Scientist: How does a nanobody grip a site that mixes charged side chains, hydrophobic patches and strand backbone? The target is bacterial PurS, a subunit of phosphoribosylformylglycinamidine synthase.

Target sequence: MTKVQIVVTVRKGTLDPEARTIRRALRKSGADIDDLKVGKWFEVEFPNLNKEEALKEAEKIAKNVLSNPVVHQCIIKES

Starting nanobody: QVQLVESGGGLVQAGGSLRLSCAASGRAVSDLTVGWFRQAQGKEREFVATITAIIGTTYYTNSVKGRFTISRDDATNTVYLQMNSLKPEDTAIYYCAATEALVVSTNADPELYDYWGQGTQVTVSS

Predicted structure:
């Protein structure tokens, strides 16, 4: 069994409505912040793949299912 | 503990070619995602190309696709950037950068990379 973590974030300069909404809420509550980034964290378990096989599969999943490589960036790590 | 040393920069005429080298120490290059970034005078550092850890998948920014090729030589622990059909707008300091994570992007943020070389100047004359 191999676990991999995939973090998906929006690239700098790309509009992120979720981050915009949260920034507005934080500023309304009195927080003095410059910026906020929002991402999604995934942990995927592969019952029958070794490390290299799991990383190859995780790259496909990140690219094809979890993100749009044009607007996102993904960081993949073995747990 | 990872150290990166760039070489191969210089002055070249438009339409020419250069090959940049990034020699790594402290870790095998096959265990690192290695990328090239560049910074033109007065501009922010921008993504050029990466080769991913272990798998070796390559990603390029749109402006260099078809002209630049990133490659990895595990035997010499070195990553290369072959730059063909060079244009004056390619003039910049080129930085080699690395991280132990696998990074999937065609325009990655520099802050995703942990280790940086000191840079090598590429100047393309018109």
């Amino acid at each position: 069994m191999t676990k991999v973590q995939i973090v998906v974030t929006v690239r700098k300069g790309t509009l992120d409505p979720e981050a915009r909404t949260i920034r507005r809420a934080l500023r309304k509550s009195g927080a003095d912040i410059d910026d906020l980034k929002v991402g999604k964290w995934f942990e995927v378990e592969f019952p029958n793949l070794n490390k290299e096989e799991a990383l190859k599969e995780a790259e496909k999943i990140a690219k094809n299912v979890l993100s749009n490589p044009v607007v996102h960036q993904c960081i993949i790590k073995e747990s | 503990q990872v150290q990166l040393v760039e070489s191969g920069g210089g002055l070249v005429q438009a339409g020419g070619s250069l090959r940049l080298s990034c020699a790594a120490s402290g870790r095998a290059v096959s265990d690192l995602t290695v990328g090239w970034f560049r910074q033109a005078q007065g501009k922010e550092r921008e993504f050029v190309a990466t080769i991913t850890a272990i798998i070796g998948t390559t990603y390029y920014t749109n402006s260099v696709k078809g002209r630049f090729t990133i490659s990895r030589d595990d035997a010499t622990n070195t990553v290369y950037l072959q730059m063909n059909s060079l244009k004056p707008e390619d003039t910049a300091i080129y930085y080699c950068a690395a991280t132990e994570a696998l990074v999937v992007s065609t325009n990655a943020d520099p802050e995703l990379y942990d280790y940086w070389g000191q840079g090598t100047q590429v100047t393309v004359s018109s």

Colleague: Each calls for different chemistry: polar partners, close-fitting carbon and well-aligned hydrogen bonds. The structures and binding effects here are all inferred by computation, not observed. Numbering is sequential along each chain, with no antibody scheme.

Scientist: The first round pairs T106D and N107D in CDR3. T106 has no lasting contact, and N107 rests against target R11. Better or worse than the start?

Colleague: About the same, by prediction, so neither stays. Both aspartates form salt bridges with R11, and binder D109 gains one with target K37. But D109 loses hydrogen bonds to target K12 and Q73, which may cancel the gains.

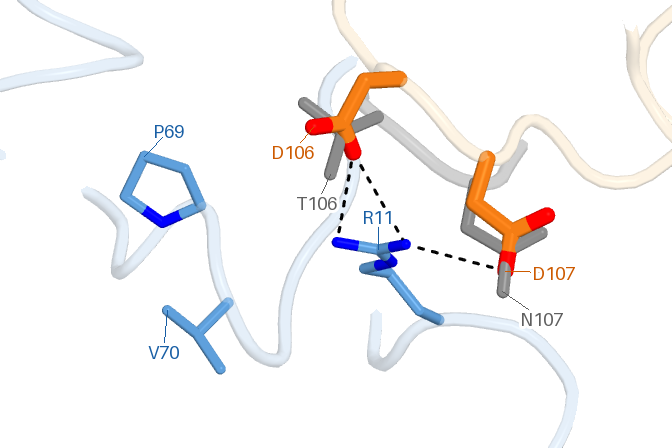
T106D and N107D near target R11, P69 and V70, with old side chains gray, new ones orange and target residues blue. These views use one predicted model apiece and draw its polar contacts as dashes; the text follows the consensus of the predictions, so the two can differ.

Scientist: D109, in CDR3, hydrogen-bonds to target Q73 and the K12 backbone. What affinity change is expected for D109Y?

Colleague: A predicted decrease, so D109 stays. The variant has no reliable placement on the target. A bulky ring probably cannot reproduce the short aspartate's hydrogen bonds.

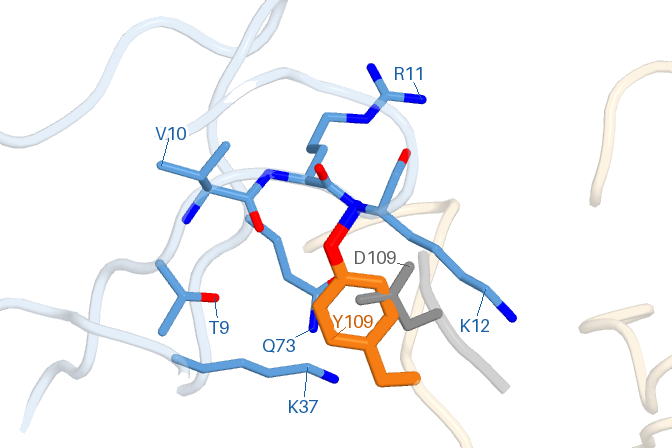
D109Y beside target R11, K12, K37 and Q73.

Scientist: E111, also in CDR3, forms salt bridges with target K12 and K37. Is E111Q a good idea or a bad one?

Colleague: Neither: modelled binding holds steady, and the start remains the incumbent. Glutamine hydrogen-bonds to K37, suggesting that a neutral polar group can stand in for the charge.

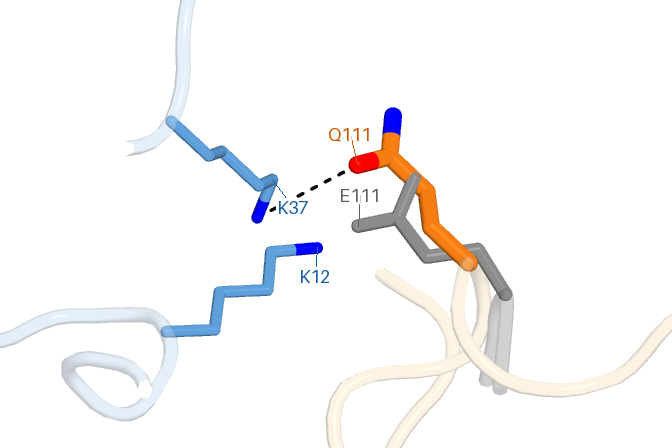
E111Q with target K12 and K37.

Scientist: V104 in CDR3 lies against target E59, K63 and I76, and its backbone pairs with C74. Is V104R favourable?

Colleague: No, it is predicted to be strongly unfavourable and is dropped. No convincing complex emerges. Despite the nearby glutamate, arginine may be too long for this space, and K63 could repel it.

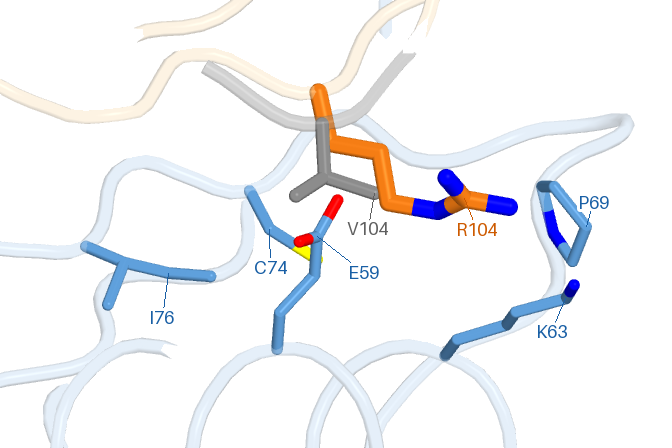
V104R among target E59, K63, C74 and I76.

Scientist: Binder Y59 in CDR2 hydrogen-bonds to target E59 and leans on K63. How does Y59K change affinity?

Colleague: The prediction is that it lowers it, so tyrosine stays. The variant's position is uncertain. Lysine could in principle pair with E59, but it gives up the ring and brings positive charge toward K63.

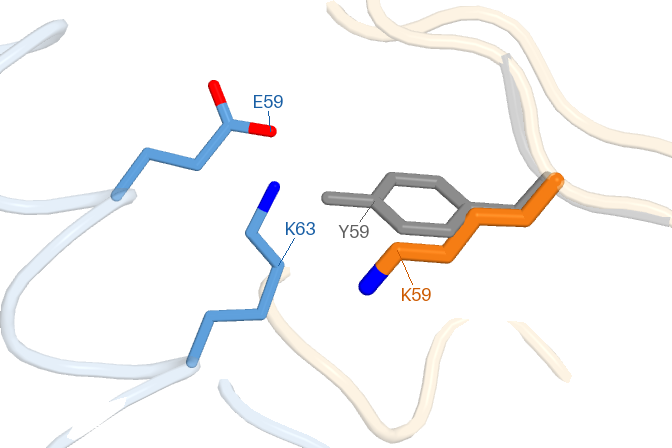
Y59K, laid onto the earlier design's pose, with target E59 and K63.

Scientist: Next come V34I in CDR1 and Y113F in CDR3, where neither original residue consistently touches the target. Better or worse than the incumbent?

Colleague: Better, as computed, and this becomes the incumbent. The new residues also stay off the target, but binder S105 gains hydrogen bonds to the backbone of target P69 and H72, and binder T106 to that of P69. The loop may settle differently, though neither replacement can be credited alone.

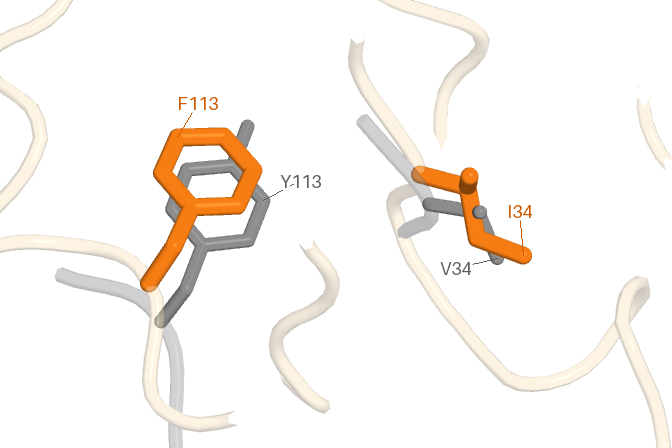
V34I and Y113F, with no target residue close enough to draw.

Scientist: With T106 now bonded to the backbone of target P69, what is expected from T106D by itself?

Colleague: A predicted increase in affinity, so it is carried forward. D106 trades P69 for a salt bridge and a backbone hydrogen bond with target R11. Binder I54 also gains contact with target K51, while binder T57 leaves target E59. Engaging R11 plausibly helps, but the earlier neutral pair suggests that the benefit depends on context.

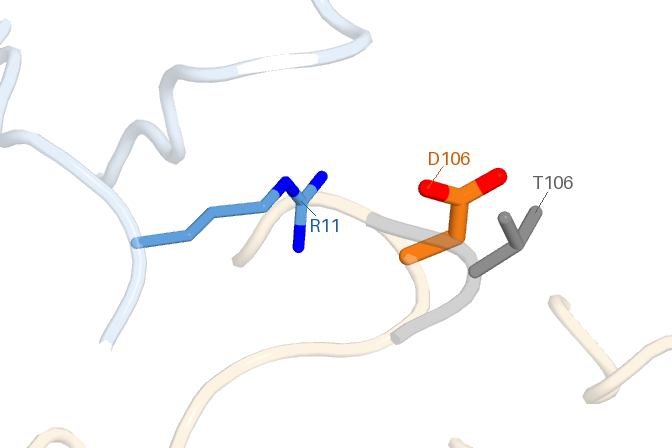
T106D with target R11, the old binder laid onto the new pose.

Scientist: In CDR3, L102 touches target L55 and E78 and pairs with the I76 backbone, while A108 only grazes R11 and Q73. Are L102Q and A108N together a good idea?

Colleague: A bad one: predicted binding drops sharply, and both are discarded. The complex no longer takes a dependable shape. A polar amide may suit target L55 poorly, but A108N could share the blame.

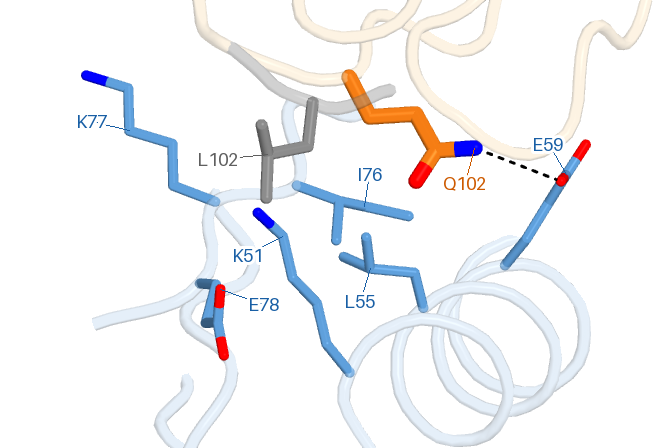
L102Q near target L55, I76, K77 and E78.

Scientist: Binder N107 now hydrogen-bonds through its backbone to target R11. Is N107D alone favourable?

Colleague: It is predicted to be neutral and is not kept. Aspartate makes the same backbone bond and adds no salt bridge, which may be why the charge matters little.

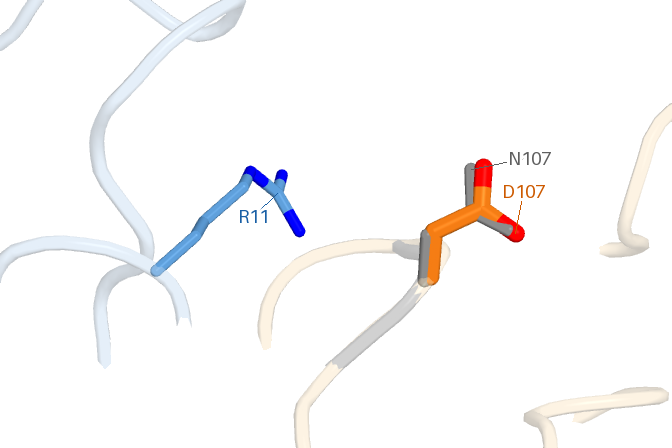
N107D beside target R11.

Scientist: Binder T52 in CDR2 has no persistent contact with the target. How does T52L change affinity?

Colleague: It probably raises it, according to the model, giving a new incumbent. Leucine makes no lasting contact either. Binder A101 gains contact with target K77, while binder V104 leaves target I75 and D106 loses its salt bridge. These contacts don't explain the gain, which may be indirect.

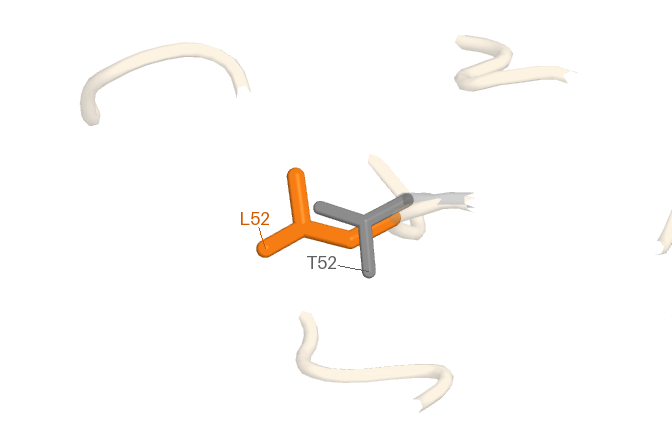
T52L, with no target residue within drawing range.

Scientist: That leaves binder D106 with a backbone hydrogen bond to target R11. Would D106S bind better or worse?

Colleague: Neither; the prediction is about level, so D106 stays. Serine loses R11 and just brushes target P69, while contacts shift elsewhere. With the salt bridge already gone, aspartate seems dispensable.

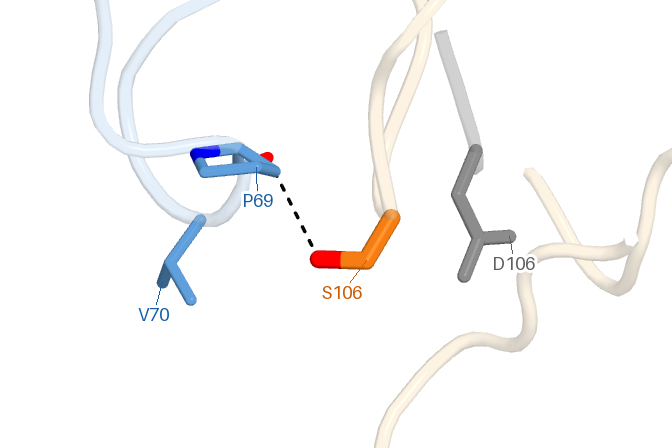
D106S near target P69 and V70.

Scientist: Binder E111 retains its salt bridge with target K37. What change is expected for E111I?

Colleague: A decrease in predicted affinity, so it is rejected. Isoleucine finds no regular partner, and binder D109 loses hold of target K12. Since glutamine was tolerated, the missing feature is probably a polar group that reaches K37.

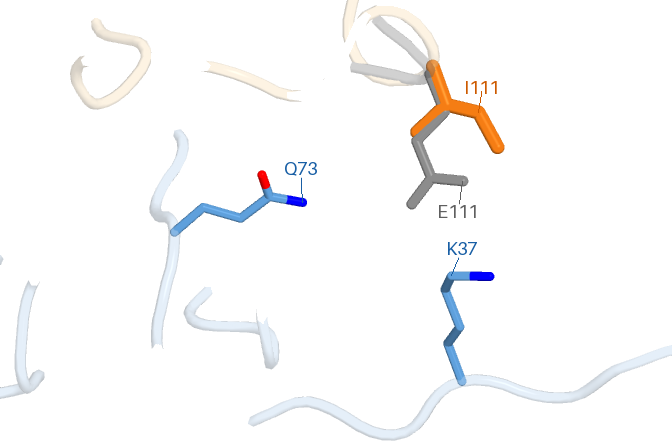
E111I with target K37 and Q73.

Scientist: A101 in CDR3 sits against target I75 and K77. Good idea or bad to try A101V?

Colleague: Neither, really. Computed binding holds steady, and alanine stays. Valine touches the same residues, but the pose shifts: binder L102 gains contact with target I76, while binder V103 loses its backbone bond there. The extra bulk seems to redistribute contacts without a net gain.

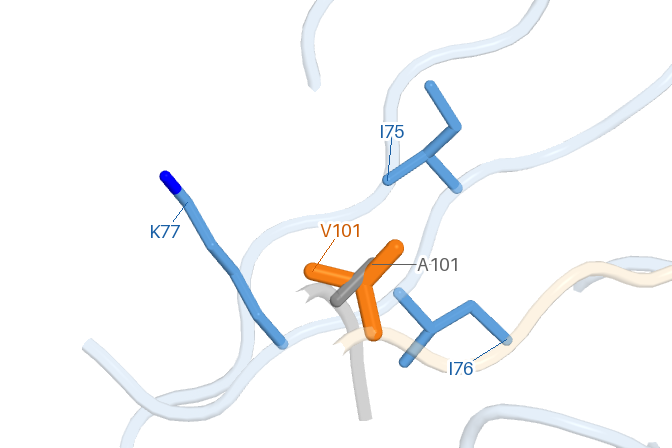
A101V against target I75, I76 and K77.

Scientist: L112 in CDR3 covers target Q73 and I75. Is L112Q favourable?

Colleague: No, the predicted loss is large, and leucine is retained. Glutamine keeps Q73 but loses I75, and binder A101 comes away from I75 and K77. The target's isoleucine probably needs a hydrophobic partner here.

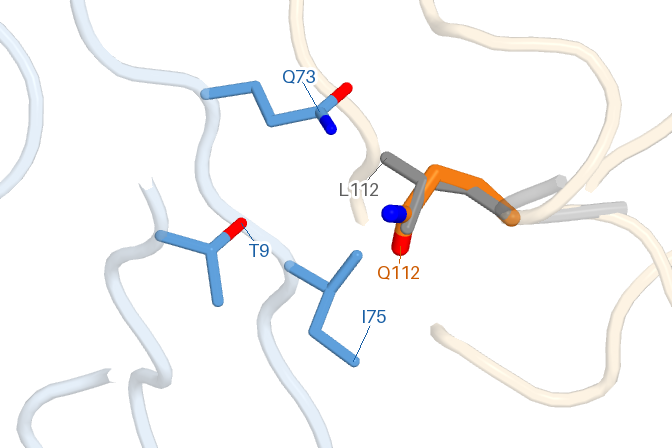
L112Q beside target T9, Q73 and I75.

Scientist: S105 in CDR3 touches target Q73 and hydrogen-bonds to the C74 backbone through both backbone and side chain. How does S105T change affinity?

Colleague: It is predicted to lower it greatly, so serine stays. Threonine keeps those bonds, and D106 even regains its salt bridge with target R11. However, binder A101 loses target I75 and K77, and binder V103 loses target E59. The added methyl, now against C74, may lever the loop out of place.

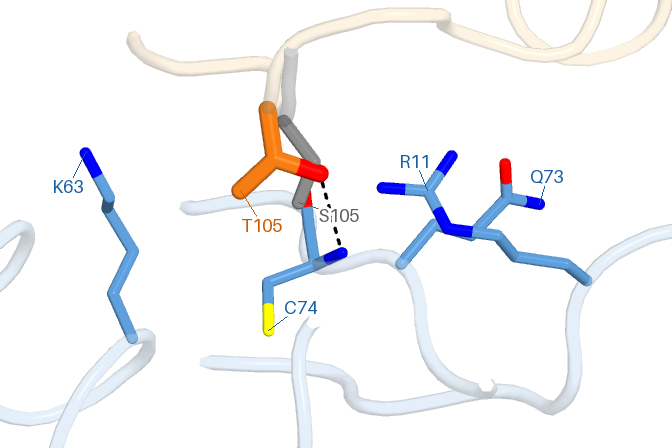
S105T with target R11, K63, Q73 and C74.

Scientist: Now take D109N with E111L. Binder D109 bonds to target K12 and Q73, and E111 pairs with target K37. Better or worse than the incumbent?

Colleague: Far worse, by prediction, and neither is adopted. Asparagine only skims Q73, and leucine has no lasting contact. Removing both acids probably detaches this stretch from the target's lysines, though their separate effects are unknown.

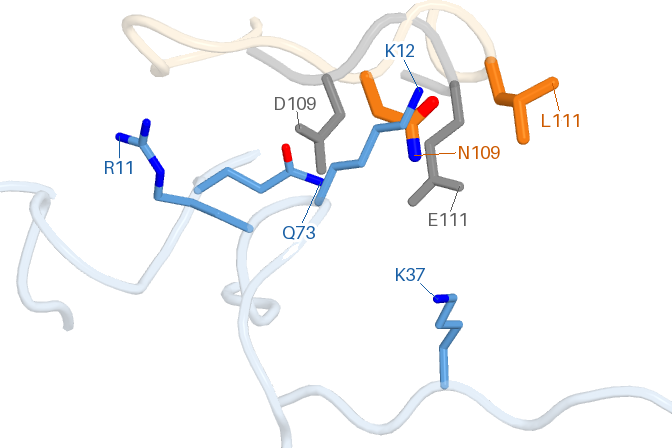
D109N and E111L near target R11, K12, K37 and Q73.

Scientist: Which design is best overall?

Colleague: The one carrying V34I, T52L, T106D and Y113F. It is predicted to bind far better than the start, with a confidently modelled interface.

Final nanobody: QVQLVESGGGLVQAGGSLRLSCAASGRAVSDLTIGWFRQAQGKEREFVATILAIIGTTYYTNSVKGRFTISRDDATNTVYLQMNSLKPEDTAIYYCAATEALVVSDNADPELFDYWGQGTQVTVSS

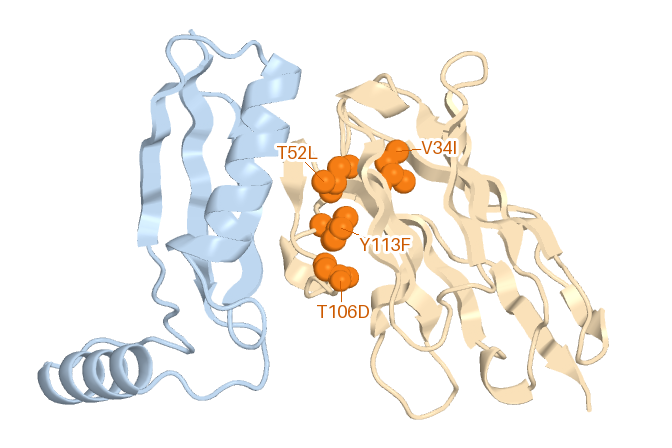
The whole final complex, with the target pale blue, the binder pale orange and side chains that differ from the start as orange spheres.

Scientist: So what does this target want from a binder?

Colleague: The predictions favor a CDR3 that pairs its backbone with the target's strand: binder L102 and V103 with I76, and binder S105 with C74. They favor serine at 105, a small residue at 101, and leucine at 112 over target I75. In CDR2, I54 and I55 provide hydrophobic contact with the helix around target L55, and Y59 hydrogen-bonds to target E59.

On the polar side, they favor aspartate at binder 109 for target K12 and Q73, and glutamate or glutamine at 111 for target K37. Binder 106 and 107 reach target R11 through backbone and allow some variation. Positions off the interface, such as binder 52, can matter too.

The predictions argue against long positive side chains at binder 59 and 104, extra bulk at 105 or 109, a hydrophobic residue at 111, and a polar one at 112 or possibly 102.